Fitting a nanobody to a Streptomyces cupin

The surface this nanobody covers is made mostly of β-strands, edged by loops, and mixes nonpolar side chains with charged ones. It belongs to a cupin domain-containing protein from Streptomyces. All structures here are computer models, and every gain or loss in binding is a prediction, with no measurement behind it.

Target sequence: MRDEPRPDEPWSVLEPWEAVGARLVVDEPAVKCWIEEVLPGESRPPHTHRHPWITVVLSGADGESRTPDGTLIAAGTAVEGTVRFNQPQLPFSHCMTNTSDRLLKLVAIELRTAPAAEEDGR

Starting nanobody: QVQLQESGGGLVQPGGSLRLSCAASGSTFIIVVMGWYRQAPGKQRELVAAITDSGSADYADSVKGRFTISRDNAKNTVYLQMNSLKPEDTAVYYCTASGGGAFIPYWGQGTQVTVSS

Predicted complex (target, then binder):
Amino acid sequence: MRDEPRPDEPWSVLEPWEAVGARLVVDEPAVKCWIEEVLPGESRPPHTHRHPWITVVLSGADGESRTPDGTLIAAGTAVEGTVRFNQPQLPFSHCMTNTSDRLLKLVAIELRTAPAAEEDGR
Amino acid sequence: QVQLQESGGGLVQPGGSLRLSCAASGSTFIIVVMGWYRQAPGKQRELVAAITDSGSADYADSVKGRFTISRDNAKNTVYLQMNSLKPEDTAVYYCTASGGGAFIPYWGQGTQVTVSS
Repeated sequence: MRDEPRPDEPWSVLEPWEAVGARLVVDEPAVKCWIEEVLPGESRPPHTHRHPWITVVLSGADGESRTPDGTLIAAGTAVEGTVRFNQPQLPFSHCMTNTSDRLLKLVAIELRTAPAAEEDGR
Repeated sequence: QVQLQESGGGLVQPGGSLRLSCAASGSTFIIVVMGWYRQAPGKQRELVAAITDSGSADYADSVKGRFTISRDNAKNTVYLQMNSLKPEDTAVYYCTASGGGAFIPYWGQGTQVTVSS
């Protein structure tokens, strides 16, 4: 990890941070699937989502998301069995922390092949 | 999935005030964090303020002392009181909300705030 952040960005996004989870388990042109395990009190490195993705909660916990500079932007309970489609304004960067005494285990299914997004009505 | 409806944007003179509102609906869980981002033309989107369901708030340095975030938990509604508005506050303001599921905010469609004489 050698690059310095650009002055006009919250922080520099490097290729390792393009990995949205810790362990890649499916790697196809149309889809990547990652498994993420976060122990109690641990945080995952900041990372950037550049594609829509689906989150599946395999083991639930309480947690937080912060901007790379530390501001709290999301918090709540990840409930086992939850399946959520995420398409926030992209790119989206955050650092996730497990704030509970339970293991947080997630699957992130990143959707990489789609026609270029069009304006409204498409 | 959570739906967010912003209101309260508009045109105001420098030094004026506006109050933004955003109601969240469709949630089956407690909305823990609500917030506001803004994006000016040609600029990157920035966090303006965020507030938890317990009332703990955080603000961007550029708005501290001028803006106040608040919420009504019974209505799942967040407010942004914007005082002493400057031309630099001109932007589209986006509401956010988060809770269960995935610690990723849901986003509203945005409301325009224009500060101009």

Residues are numbered sequentially along each chain, without an antibody numbering scheme. Every substitution is in the binder, and each design is built on and compared with the current lead, initially the starting nanobody.

What does V33I+Y106Q do to the starting design? The modelled interface deteriorates sharply. The binder's Val33, in CDR1, lay against target residues Leu72 to Ala75, while Tyr106, in CDR3, rested on and hydrogen-bonded to the target's Arg84. The variant has no reliable pose, and the blame cannot be divided between the substitutions.

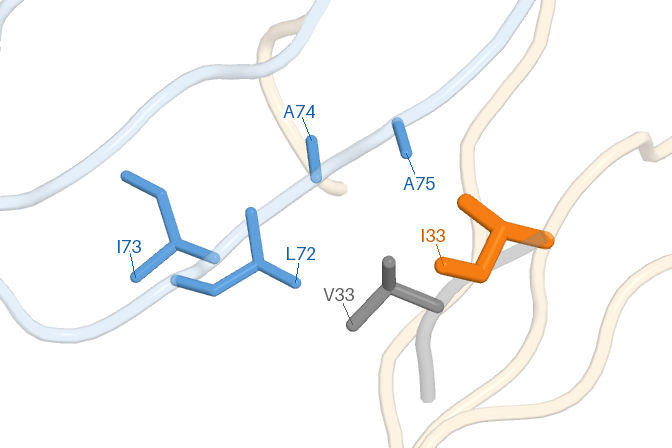
V33I beside target Leu72 to Ala75, with the old side chain gray, the new one orange and target residues blue. Dashes in these pictures mark polar contacts in a single prediction; the text goes by what most predictions agree on, which may be fewer bonds.

How does P105L, in CDR3, fare? It is predicted to bind far more weakly. The proline touched the target's Ala74 and Phe92, and its backbone hydrogen-bonded to Arg84. With leucine, no dependable placement emerges. Proline's ring restricts the backbone, so it may hold the loop in a shape that fits.

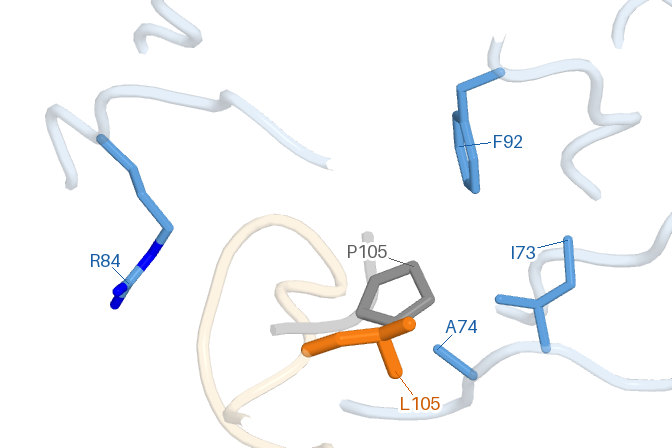
P105L with target Ile73, Ala74, Arg84 and Phe92.

What follows from G99Q, also in CDR3? This design is inferior by the score, and its pose is uncertain. The glycine only grazed the target's Ala75, Gly76 and Thr77. A side chain here may crowd that strand or forbid a bend that glycine allows.

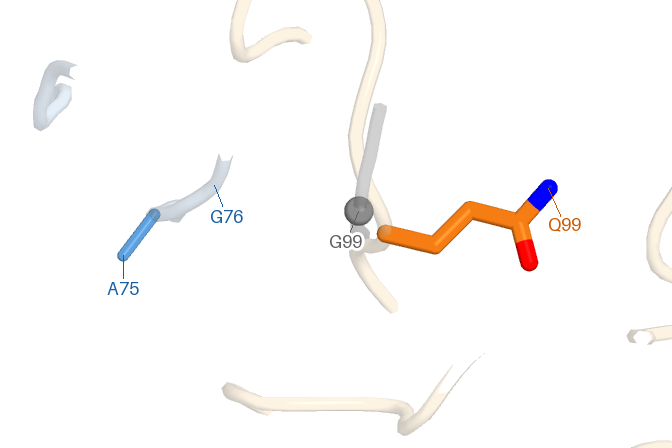
G99Q near target Ala75 and Gly76.

What is the effect of T52R in CDR2? It is predicted to be neutral. Threonine scarcely reached the target's Leu72, whereas arginine lies against it and forms a salt bridge with Glu64. The cost of desolvating and ordering a long, charged side chain may cancel the gain. The lead is unchanged.

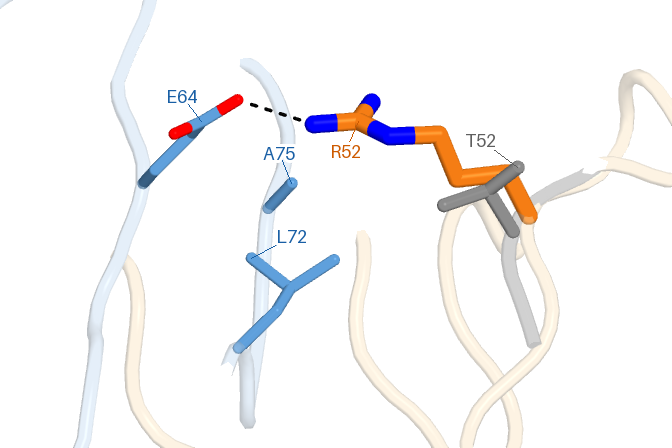
T52R with target Glu64, Leu72 and Ala75.

How does A50T, in the same CDR, compare? The modelled interface improves. Alanine made only glancing contact with the target's Leu72, but threonine hydrogen-bonds to that residue's backbone and touches Ile73. Its hydroxyl and methyl groups seem to suit a spot where polar backbone adjoins nonpolar side chains. This design becomes the current lead.

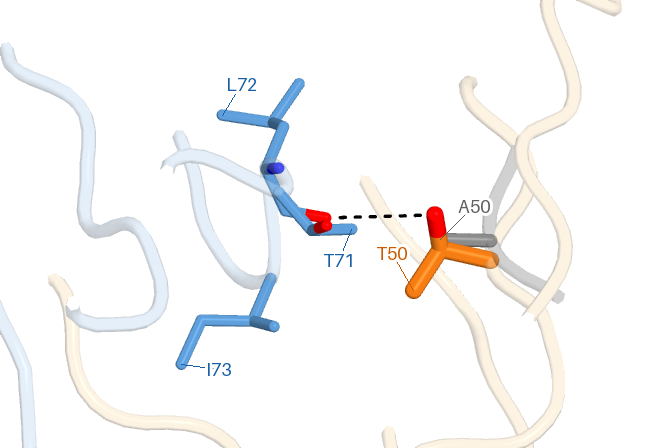
A50T with target Thr71, Leu72 and Ile73.

What happens with G100L in CDR3? The design is expected to be a weaker binder. Glycine brushed the target's Thr77, and leucine does little more, skimming Thr77 and Val79. Meanwhile the binder's Gly99 loses its backbone hydrogen bond to Thr77, Ile104 its packing on Arg84, and Pro105 its packing on Ala74. The substitution appears to unsettle the loop for little return.

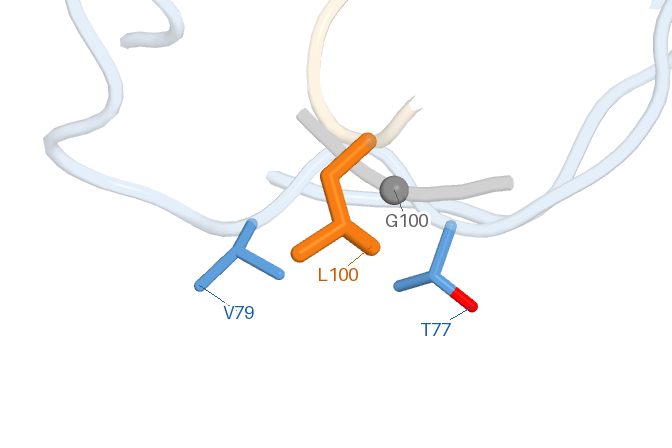
G100L near target Thr77 and Val79.

Where does F103T, further along CDR3, leave the design? It is predicted to be strongly deleterious. Phenylalanine spread across the target's Asp62, Gly63, Gly76, Thr77, Ala78, Met96 and Leu104. Threonine keeps the backbone hydrogen bond to Ser65 but packs only against Gly63 and Met96. The target's glycines probably leave room for a broad ring, which threonine cannot fill.

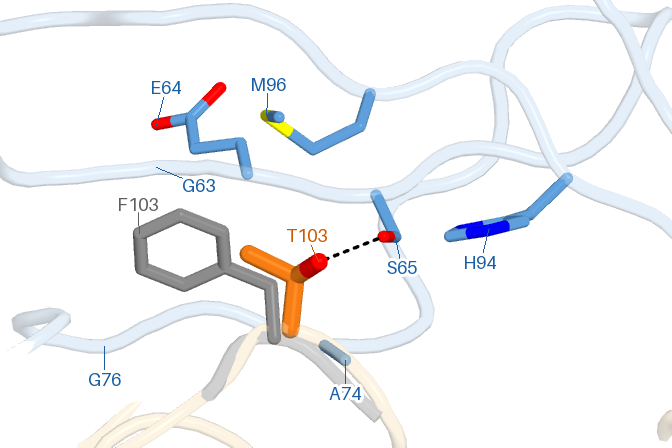
F103T among target residues including Gly63, Ser65, Gly76 and Met96.

What comes of T52R+I104M? The pair is predicted to bind more tightly and becomes the current lead. Arg52 again meets the target's Glu64 and Leu72. In CDR3, methionine keeps isoleucine's contacts with Trp53 and Phe92 and its backbone hydrogen bond to Arg84, but trades packing on Arg84 for Pro88. Elsewhere, the binder's Asp58 gains bonds to Arg66 and the Leu72 backbone, and Thr50 settles against Leu72. Val33 loses Ile73, Pro105 loses Ala74, and Phe103 loses its bond to Ser65.

A flexible methionine may fit the aromatic patch better, but it is never tested alone. T52R was neutral only before Thr50 was present, so the credit belongs to the pair.

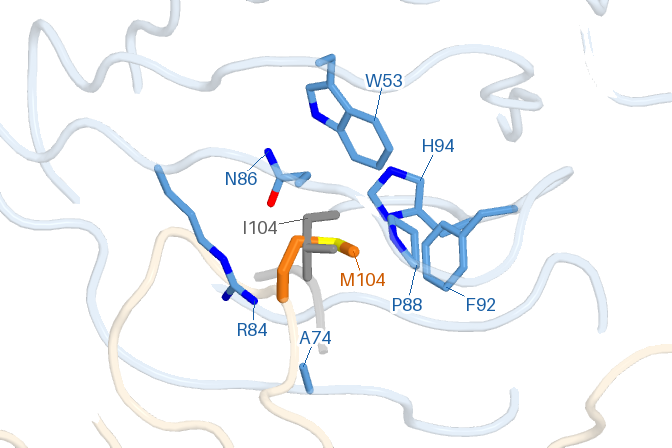
I104M among target residues including Trp53, Arg84, Pro88 and Phe92.

What does V33P do in CDR1? The design is far inferior by the score and cannot be placed with confidence. Valine sat against the target's Leu72, Ala74 and Ala75. Proline changes that shape and removes a backbone NH, which could distort the binder's own strand.

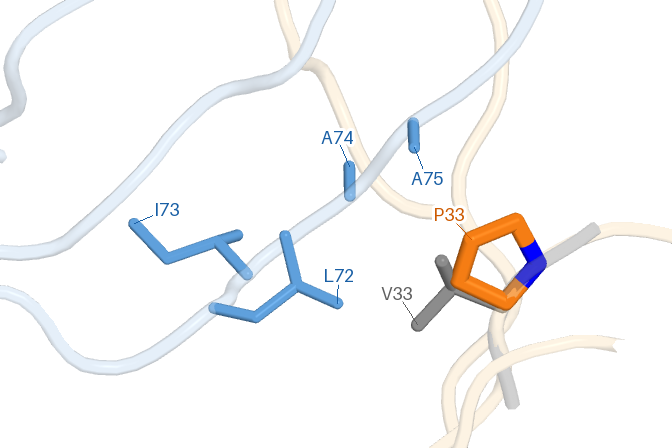
V33P laid onto the earlier design's pose, with target Leu72 to Ala75.

How does its neighbour respond to V32E? Weaker binding is predicted. Glutamate touches the target's Ala75 as valine did, but finds no partner for its charge, a plausible cost beside a nonpolar residue. The binder's Leu47 also loses Ile73, and Arg52 comes close to the like-charged Arg66 of the target.

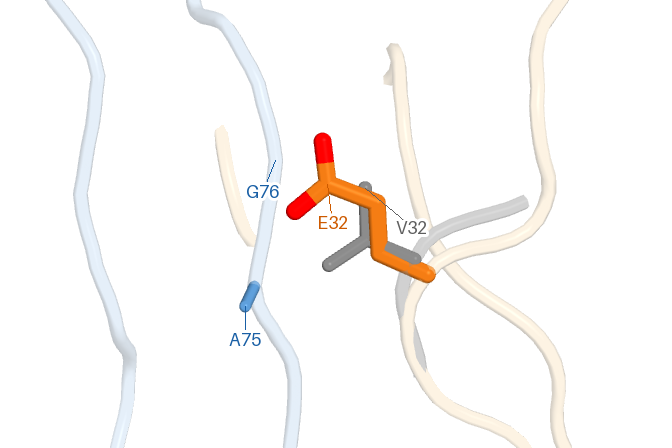
V32E beside target Ala75 and Gly76.

What about Y106H in CDR3? The modelled interface is essentially unchanged. Tyrosine lay against the target's Arg84, histidine hardly reaches it, and the binder's Leu47 slips off Ile73. Neither contact seems to matter much, and the lead keeps its tyrosine.

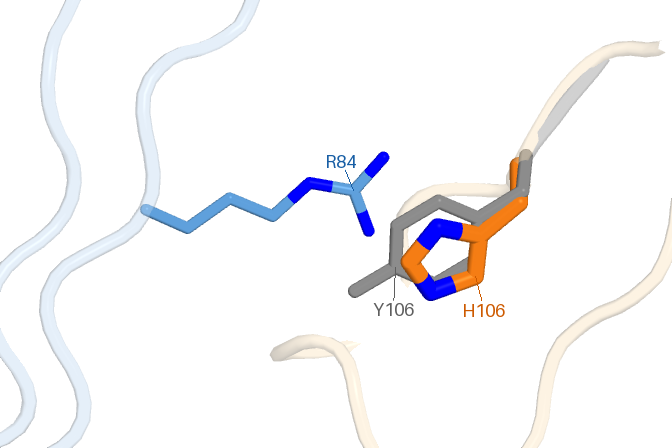
Y106H beside target Arg84.

What is the result of D58A in CDR2? The modelled interface deteriorates. Aspartate formed a salt bridge with the target's Arg66 and a hydrogen bond to the Leu72 backbone, while alanine merely brushes Thr71. The binder's Thr50 and Leu47 also lose their packing on Leu72 and Ile73 respectively, suggesting that the carboxylate helps secure this side of the interface.

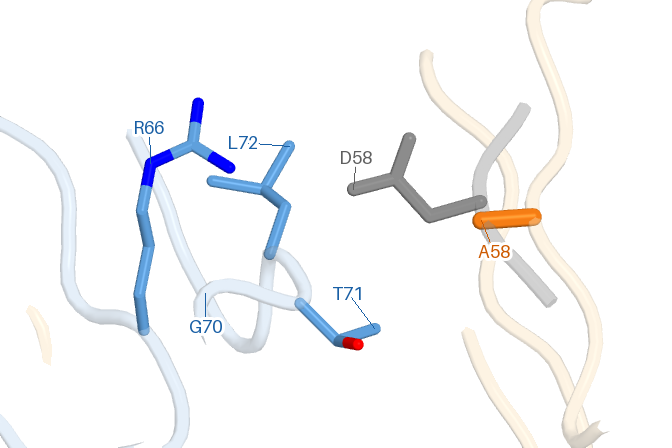
D58A with target Arg66, Gly70, Thr71 and Leu72.

How does A102P play out in CDR3? It is predicted to be beneficial and gives a new lead. Proline keeps alanine's contact with the target's Thr55 and adds Arg84, while the binder's Gly101 exchanges a backbone hydrogen bond to Arg84 for one to Thr77. The ring may both fill space and stiffen a glycine-rich loop. The gain comes even though Leu47 loses Ile73 and Arg52 approaches the target's Arg66.

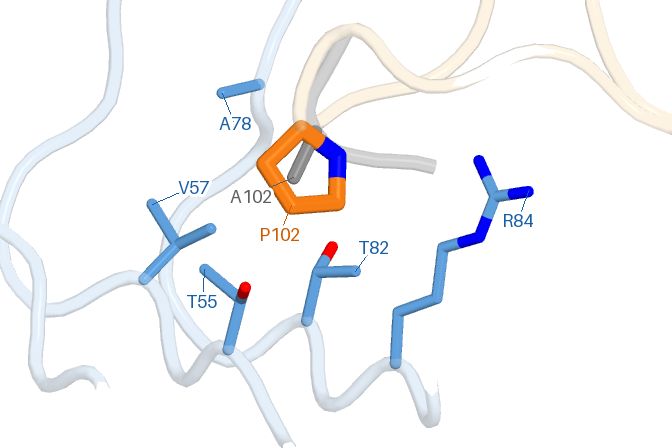
A102P with target Thr55, Val57, Ala78, Thr82 and Arg84.

What does P105L do in this background? It is expected to make a weaker binder. Leucine keeps proline's contact with the target's Ile73 and adds Ala74, but the backbone hydrogen bond to Arg84 disappears and the pose shifts. The binder's Pro102 moves from Thr55 to Gly63, Met104 picks up Arg84, and framework Gln39 loses its bond to Gln89. The penalty is smaller than before, yet again suggests that proline sets the loop's shape.

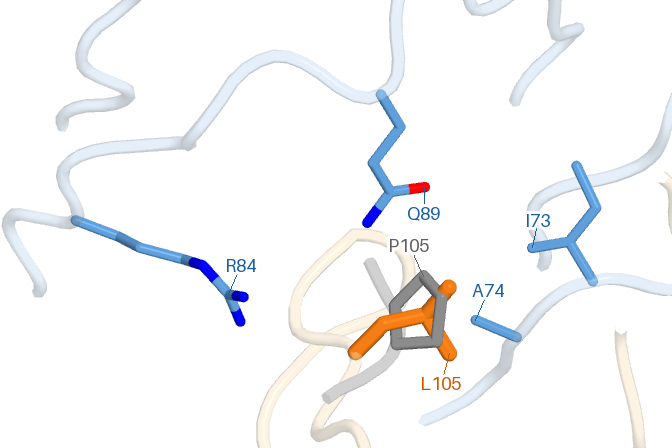
P105L with target Ile73, Ala74, Arg84 and Gln89.

How does Y106Q behave alone? It is level with the current lead by the score and is not kept. Like histidine, glutamine gives up most of tyrosine's contact with the target's Arg84 at no evident cost. This casts suspicion on V33I in the earlier pair, although that background differed and Tyr106 then made a hydrogen bond.

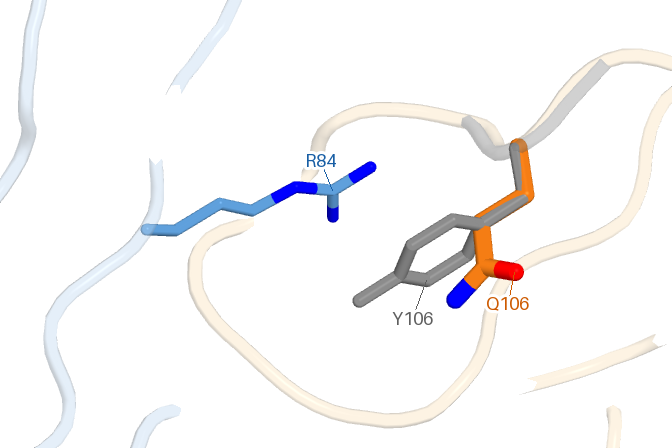
Y106Q beside target Arg84.

What happens to CDR3 with G99D+P105R? Binding is predicted to be far weaker, and no credible pose is found. In the lead, Gly99 hydrogen-bonds backbone to backbone with the target's Ala75 and Thr77, and Pro105 engages Ile73 and Arg84. Both positions have resisted substitution before, so either charged residue, or both, could be responsible.

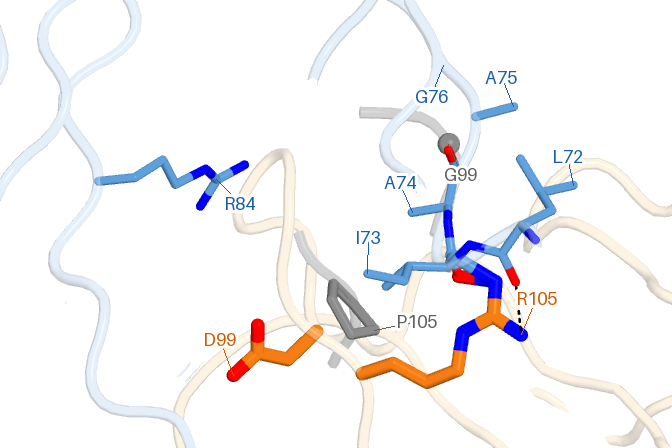
G99D+P105R with target Leu72 to Gly76 and Arg84.

The best design overall carries A50T+T52R+A102P+I104M. It is far superior to the start by the score, and its interface is modelled with confidence.

Final nanobody: QVQLQESGGGLVQPGGSLRLSCAASGSTFIIVVMGWYRQAPGKQRELVATIRDSGSADYADSVKGRFTISRDNAKNTVYLQMNSLKPEDTAVYYCTASGGGPFMPYWGQGTQVTVSS

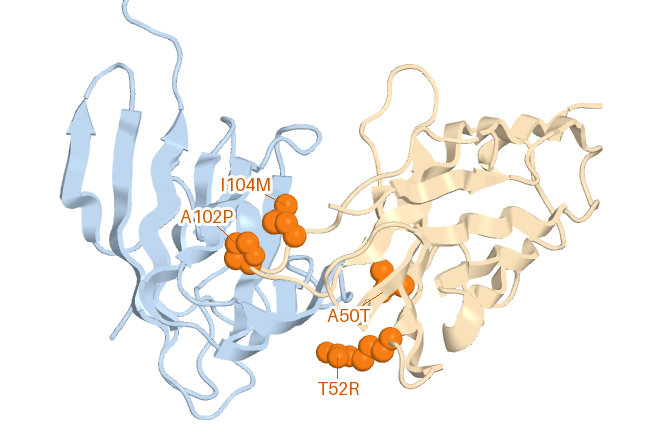
The whole final complex, with the target pale blue, the binder pale orange and the side chains that differ from the start as orange spheres.

What, then, does this target want? The predictions favor a CDR3 with a large ring at binder position 103, covering the target's Gly63, Gly76 and Met96, and a nonpolar side chain at 104 against Trp53 and Phe92. They favor prolines at 102 and 105 beside the target's Arg84, and glycines at 99 and 100, where the loop's backbone runs along Ala75 to Thr77.

Around the target's Leu72 to Ala75, they favor compact valines at binder positions 32 and 33, a small hydrogen-bonding threonine at 50, and aspartate at 58 to meet Arg66. Arginine at 52 pairs with the target's Glu64, though it shows a predicted benefit only in company with methionine at 104. Position 106 tolerates histidine or glutamine. The models argue against shrinking the ring at 103, adding bulk at 99 or 100, replacing the proline at 105, removing the acid at 58, or placing an acid at 32 or a proline at 33.